The target is a zinc-ribbon domain-containing protein from Feifania hominis.

Target sequence: MGLSGDIMNKVKKATETATQKVGELTESAKLNMEISAVESDINDLYRELGRAVYFAAKTSDSIFDPAELIGKIDGKTDRLVELKAQQDDRRGLKTCAACGKRTDAENEFCPACGKKLD

Starting nanobody sequence: QVQLVESGGGLVQPGGSLRLSCAASGFIVRWSYMYWVRQAPGKGPEWLSHMSAGSSSTKYTDSVKGRFTISRDNAKNTLYLQMNSLKPDDTAVYYCVADDLLQGGVSYWGQGTQVTVSS

In silico complex, binder last:
């Protein structure tokens, strides 16, 4: 008479699986939002750099040094790449070594070129 | 203009070592997924190792794990593959491959460098 206990275990496992999937979707949405925010920050820094360089040239400002702005852009770009790599890991995506398409990591073969994925 | 140039290949005896270099231009190595792939005569390409974008995280296929080490030098914008305990089965053309995450996943390939392991 283990059938009702077996049924309850299967229901419990199914519920836990559904809860995990919802949690993964929520974390994916948070990651997308952070990526968008960092991209916006980088674009703002590009504009700030472009404005600063433009006016330094128009006013012959030989003292202007873009190094601090470039450092900020590099730091944000490092963060953006880290986040995009985390996004690829969550999606289970990997890059096909033969053709460069990112594809589902569970695929045995690249859908774009047909080569075996690792 | 993106370019990957492999070097450091050659003829080596079994048990020997080689270090391959991949000099990159036109993109930033630390912001890309970097891979080593080899192709032996009459066989398809074999993924060997990669280094993740934005970190020093590495992965290796089982056949080279423990013998090969992928690394990069950010100041030189260069990727390396240290190959130890070489075997005749390691004979192949070795390619450096880059997937630039900032450019939407376009892969760039070098022209390859020949490694021959033979007595």
């Amino acid at each position: 008479m283990g059938l009702s206990g077996d049924i309850m275990n299967k229901v419990k496992k199914a519920t836990e699986t559904a809860t995990q999937k919802v949690g993964e979707l929520t974390e994916s949405a948070k990651l997308n939002m952070e990526i968008s925010a960092v991209e916006s920050d980088i674009n703002d820094l590009y504009r700030e750099l472009g404005r600063a360089v433009y006016f330094a040239a128009k006013t012959s400002d030989s003292i202007f040094d873009p190094a601090e702005l470039i450092g900020k852009i590099d730091g944000k770009t490092d963060r953006l790449v880290e986040l995009k790599a985390q996004q690829d890991d969550r999606r289970g995506l990997k890059t096909c070594a033969a053709c460069g398409k990112r594809t589902d990591a569970e695929n045995e073969f690249c859908p774009a070129c047909g080569k075996k994925l690792d | 203009q993106v370019q990957l140039v492999e070097s450091g290949g050659g003829l080596v005896q079994p048990g020997g070592s080689l270090r391959l270099s991949c000099a990159a231009s036109g993109f930033i190595v630390r912001w890309s997924y970097m891979y080593w792939v080899r192709q032996a005569p009459g066989k398809g390409p074999e993924w060997l190792s990669h280094m993740s974008a934005g970190s020093s995280s590495t992965k290796y296929t089982d056949s080279v794990k423990g013998r090969f080490t992928i690394s990069r030098d950010n100041a030189k914008n260069t990727l390396y593959l240290q190959m130890n305990s070489l075997k005749p089965d390691d004979t192949a053309v070795y390619y450096c491959v880059a997937d630039d995450l900032l450019q939407g996943g376009v892969s760039y390939w070098g022209q390859g460098t020949q490694v021959t392991v033979s007595s």

All structures and outcomes described here come from a prediction model rather than from measurement, and real binding may differ.

The first mutant carries D99->Y in the binder's CDR3, where the aspartate has no steady contact with the target. It ranks far lower than its parent, the starting design, and cannot be placed on the target with confidence. The parent's contacts do not explain this, although the loop may need the charge or lack room for a ring.

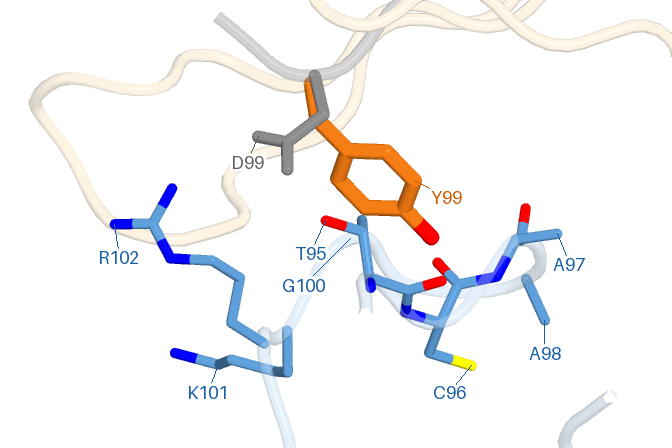
D99->Y on the parent's pose near target G100, K101 and R102, with the old side chain gray, the new one orange and target residues blue. Here and below, any dashes link polar atoms that lie close in one sampled model; some don't hold up in repeat predictions, and the text doesn't count them.

S107->T changes another CDR3 residue that makes no lasting contact. The ranking is essentially unchanged, so the parent is kept. The pose shifts and the threonine grazes target K101, apparently too lightly to matter.

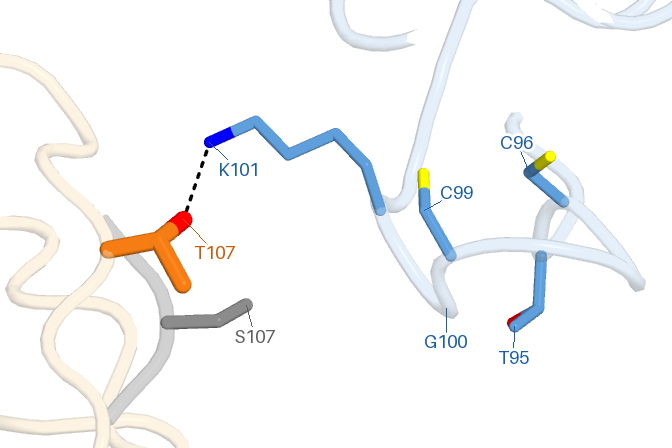
S107->T beside target C99, G100 and K101.

In CDR1, W31->L replaces a tryptophan that lies against target D74, T77 and V81 and forms a hydrogen bond with D78. The modelled interface deteriorates sharply, leaving no reliable pose. Leucine is hydrophobic too, but it lacks the broad ring and the ring NH, which probably let tryptophan cover this stretch of helix while bonding to it.

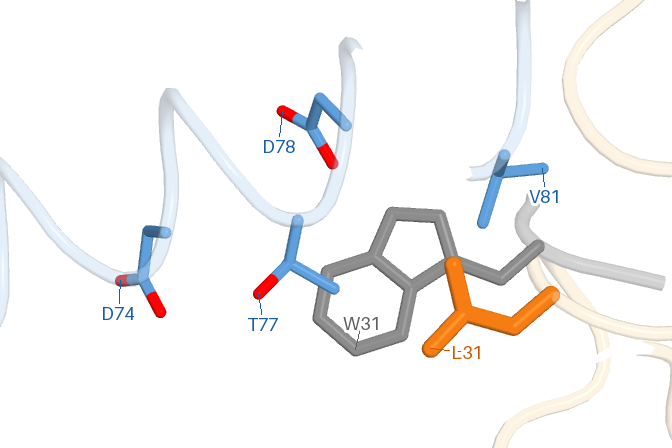
W31->L with target D74, T77, D78 and V81.

The double mutant L101->I/S107->Q alters a CDR3 leucine that rests on target A85, together with the unengaged serine. It is predicted to bind more tightly and becomes the parent. I101 reaches target V81 and K84 as well as A85, the binder's L102 gains contact with target L80, and Q107 brushes target K101. Isoleucine branches closer to the backbone and may seat the loop better on the helix, but neither mutation can be credited alone.

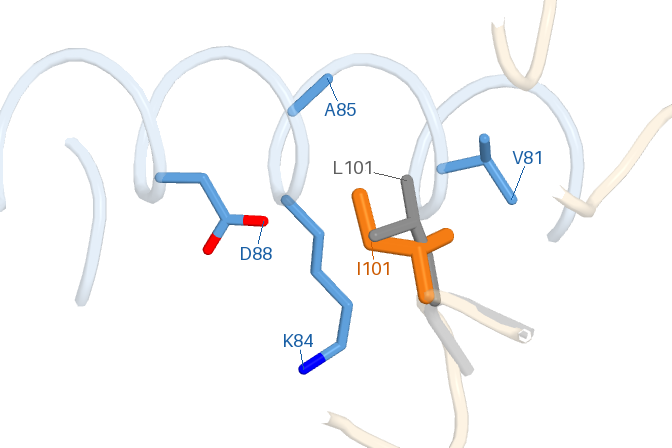
L101->I with target V81, K84, A85 and D88.

I101->Y puts an aromatic ring in place of that isoleucine, which sits against target V81, K84 and A85. This mutant ranks lower, and isoleucine stays. The tyrosine keeps those partners, extends to target D88, and makes hydrogen bonds to D88 and the backbone of K84. Added contacts therefore need not help: the cost of fitting a larger group and stripping water from polar atoms may outweigh them.

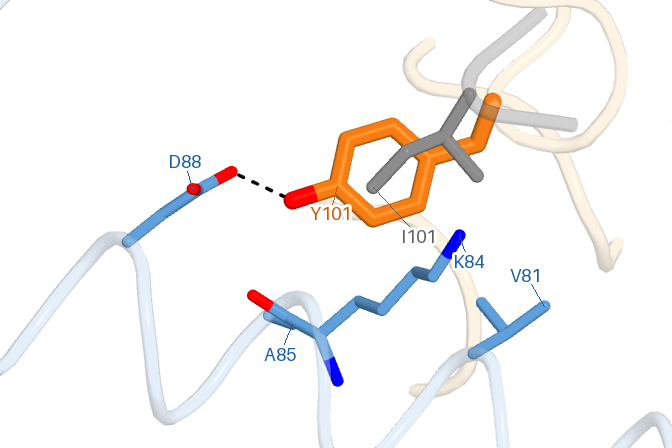
I101->Y alongside target V81, K84, A85 and D88.

In CDR2, G54->R adds a long, charged side chain where glycine only skims target V81. Predicted binding is about the same, and the mutation is not adopted. The arginine lies along target E82 and A85 and forms salt bridges with E82 and D89, while the binder's Y33 gains a hydrogen bond to target D88. Surface salt bridges compete with water and restrain a flexible side chain, which may cancel their benefit.

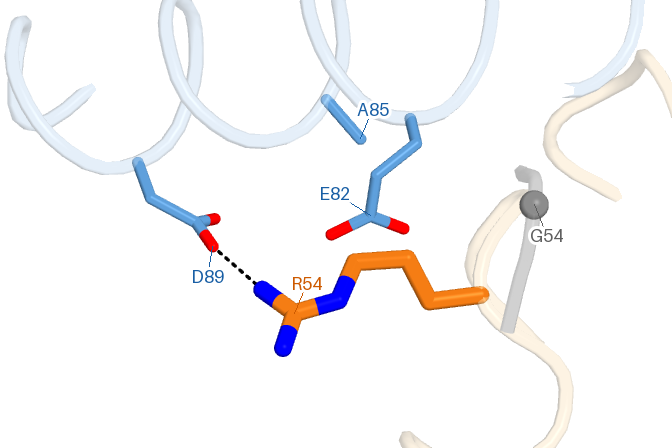
G54->R near target E82, A85 and D89.

Y33->G/Y35->M removes two CDR1 tyrosines, the first resting against target R102 and the second in faint contact with G100 and R102. The mutant falls far below the parent and has no dependable pose. Losing the ring against R102 is a plausible cause, as is the flexibility of glycine, but the effects of the two mutations cannot be separated.

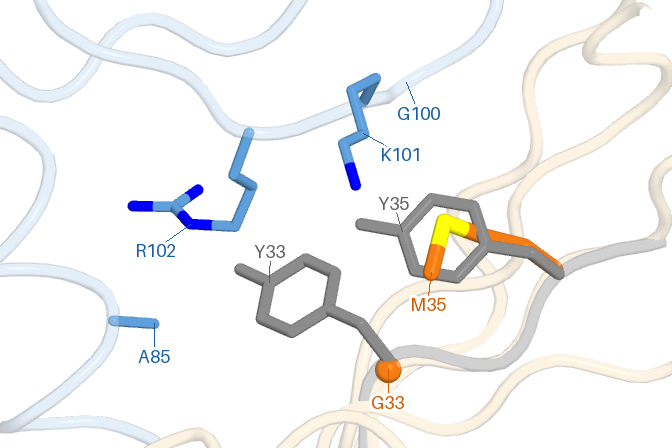
Y33->G/Y35->M on the parent's pose, with target A85, G100, K101 and R102.

L102->M exchanges the CDR3 leucine that contacts target L80, V81 and K84. The modelled interface neither improves nor deteriorates, so leucine is retained. Methionine meets the same residues, suggesting that this patch accepts another nonpolar side chain of similar size.

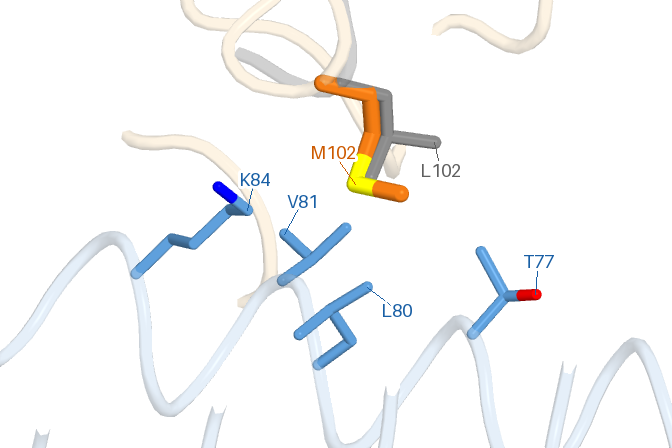
L102->M with target T77, L80, V81 and K84.

R30->N replaces the CDR1 arginine that forms a salt bridge with target D78. The mutant is predicted to bind far more weakly, and its position on the target becomes uncertain. Asparagine is short and neutral, so it presumably cannot replace a charge pair that helps locate the loop on the helix.

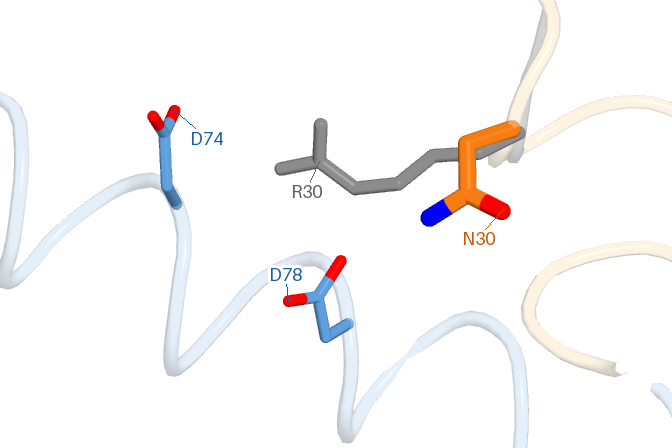
R30->N on the parent's pose, near target D74 and D78.

W31->S puts a small polar residue in place of the tryptophan that covers target D74, T77 and V81 and bonds to D78. The ranking drops steeply, with no convincing pose. Serine can donate a hydrogen bond but offers little surface. Taken with the leucine result, this suggests that the site depends on the size and shape of the indole ring.

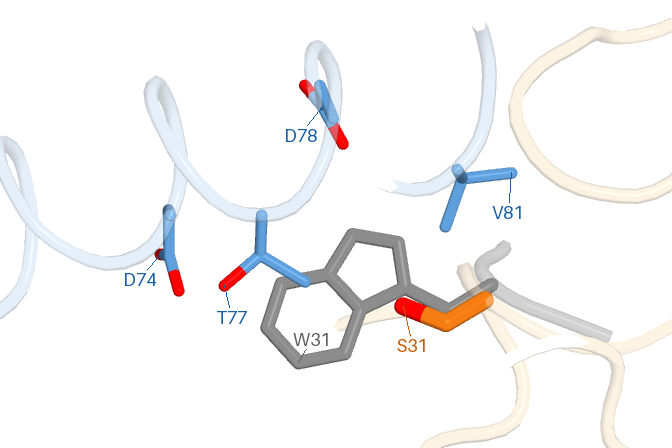
W31->S beside target D74, T77, D78 and V81.

Y35->L changes, on its own, the tyrosine that lightly touches target G100 and R102. This mutant also ranks far lower, and no trustworthy complex emerges. Such slight contacts do not account for so large a loss. Leucine may simply fit poorly among the surrounding binder residues.

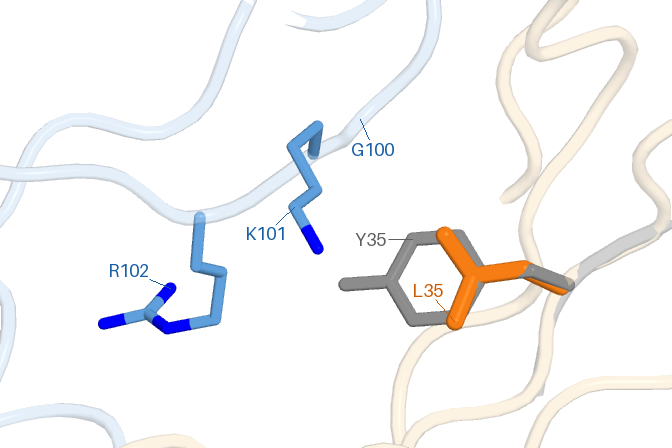
Y35->L on the parent's pose, with target G100, K101 and R102.

In CDR2, A53->P replaces an alanine that just reaches target V81. The modelled interface improves, and this mutant becomes the parent. Proline sits against V81, and the binder's Y33 gains a hydrogen bond to target D88. The proline ring probably helps by offering more nonpolar surface to the valine while restricting the loop's backbone.

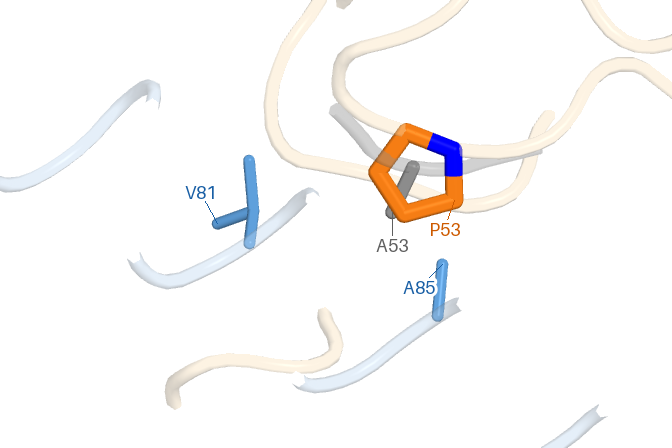
A53->P next to target V81 and A85.

I101->Q introduces an amide where isoleucine, in the current parent, contacts target V81 and K84. Weaker binding is predicted, so the parent stands. Glutamine keeps K84 and forms a hydrogen bond with target D88, but loses V81. As with tyrosine, a bond to D88 seems a poor exchange for a compact hydrophobic fit.

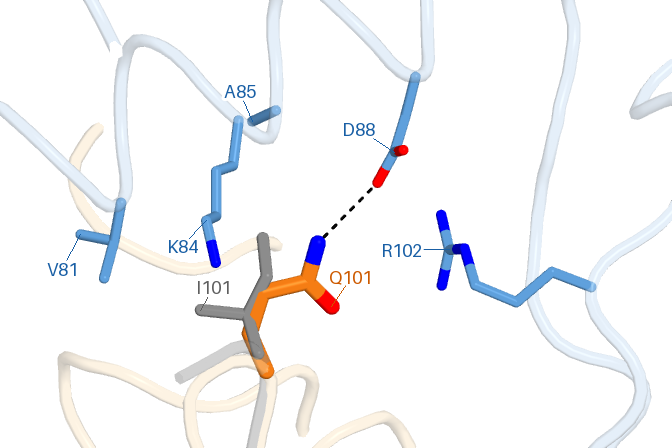
I101->Q with target V81, K84, A85 and D88.

G105->S adds a small side chain at a CDR3 position with no consistent target contact. It ranks level with the parent and is not carried forward. The serine grazes target K101, while the binder's I101 loses its contact with target V81. These changes may be minor or may offset each other.

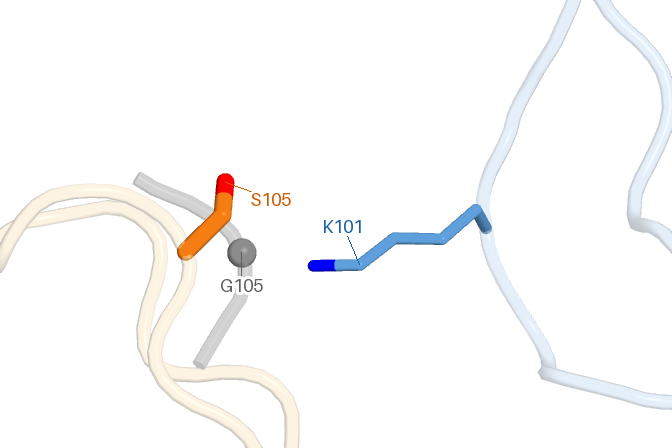
G105->S near target K101.

Y33->L removes a tyrosine that now forms hydrogen bonds with target D88 and R102 and lies against R102. The modelled interface deteriorates severely, with no reliable placement of the binder. Leucine has neither a hydroxyl for those bonds nor a flat aromatic face to offer the arginine, and either loss could contribute.

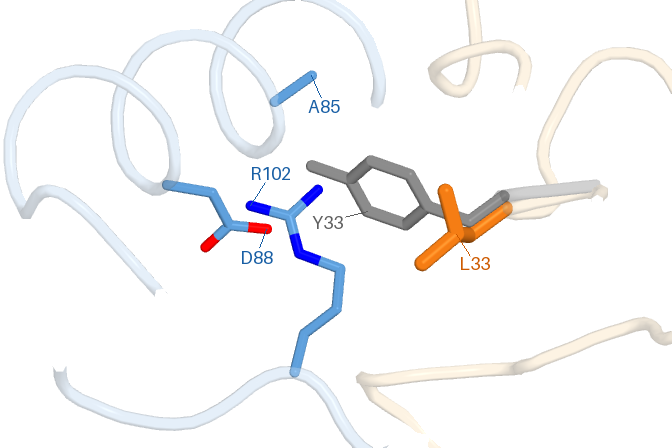
Y33->L on the parent's pose, with target A85, D88 and R102.

L102->T shortens the side chain that rests on target L80 and V81 and gives it a hydroxyl. The mutant ranks lower, and leucine stays. Threonine makes only glancing contact with target T77 and V81, probably because it is too short and polar to cover the hydrophobic patch.

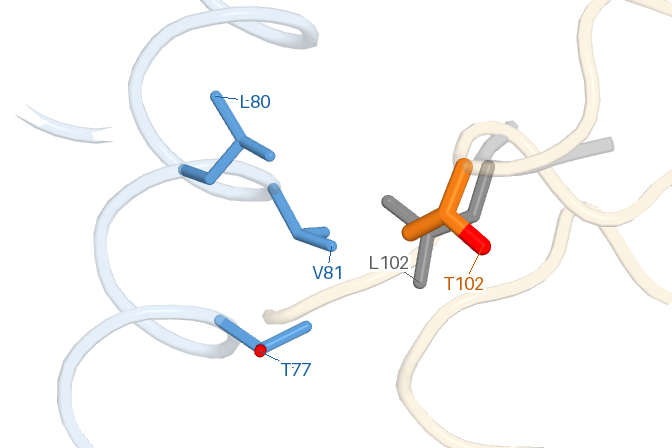
L102->T beside target T77, L80 and V81.

Y35->N places a small amide where tyrosine brushes target G100 and R102. This mutant is predicted to bind more tightly and becomes the parent. Asparagine itself only skims G100, but the binder's framework gains contacts: V37 with target C99, P45 with target A98, and W47 with target T95. A smaller residue may let the framework approach this part of the target. Size cannot be the whole reason, since leucine fares so badly in an earlier parent, so polarity or the presence of P53 may also matter.

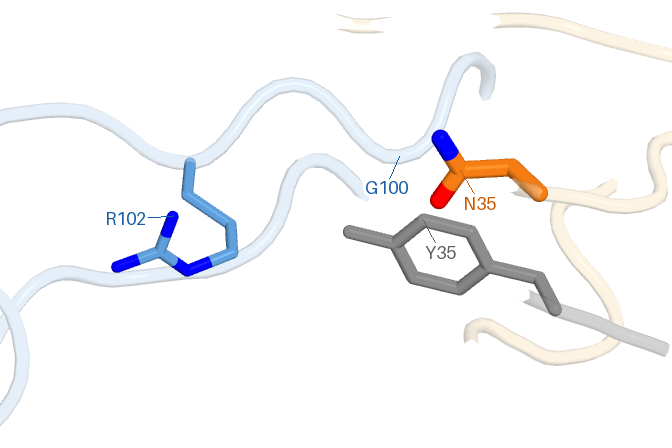
Y35->N with target G100 and R102.

L102->S replaces the leucine that still lies on target L80 and V81 in the new parent. Predicted binding is far weaker, and the mutation is dropped. Serine has no steady contact with the target. Although their parents differ, the methionine, threonine and serine mutants together suggest that the penalty grows as nonpolar surface is removed.

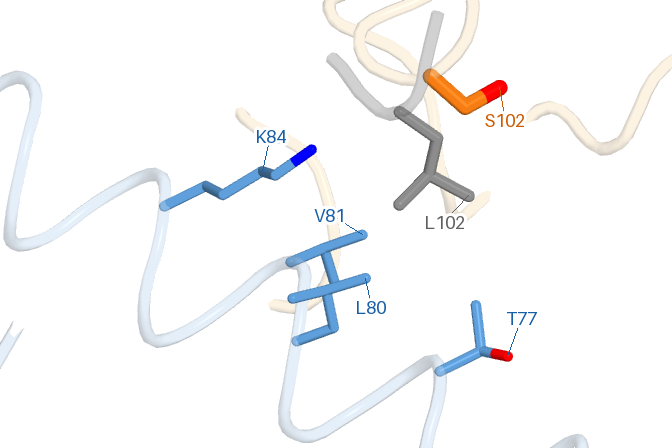
L102->S near target T77, L80, V81 and K84.

The best design overall carries Y35->N/A53->P/L101->I/S107->Q. It ranks far higher than the starting nanobody, and its interface is predicted with moderate confidence.

Final sequence: QVQLVESGGGLVQPGGSLRLSCAASGFIVRWSYMNWVRQAPGKGPEWLSHMSPGSSSTKYTDSVKGRFTISRDNAKNTLYLQMNSLKPDDTAVYYCVADDILQGGVQYWGQGTQVTVSS

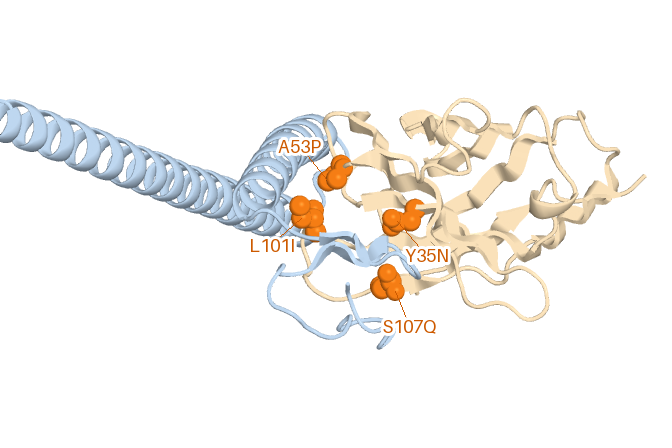
The final complex, with the target pale blue, the binder pale orange and the side chains that differ from the start as orange spheres.

The predictions favor a binder that engages two regions of this target. On the helix, they favor surrounding target V81 with nonpolar surface: tryptophan at binder position 31, proline at 53, a compact hydrophobic residue such as isoleucine at 101, and leucine or methionine at 102, which also covers target L80. Target D78 is best served by a salt bridge from the binder's R30 and a hydrogen bond from W31.

On the strands and loop from target T95 to R102, the predictions favor tyrosine at binder position 33 against R102, and asparagine at 35, with framework V37, P45, W47 and W109 lying against the target. In the final model, the backbone of W47 forms hydrogen bonds with those of target A97 and A98, the binder's Q107 bonds to the backbone of target C99, and the binder's D99 pairs with target K101.

The changes to avoid in the binder are removing the charge at 30, removing the aromatic rings at 31 or 33, and placing leucine at 35, tyrosine at 99 or a small polar residue at 102. Added polar contacts are not favored for their own sake: salt bridges from position 54 bring no predicted gain, and the residues at 101 that bond to target D88 rank below isoleucine.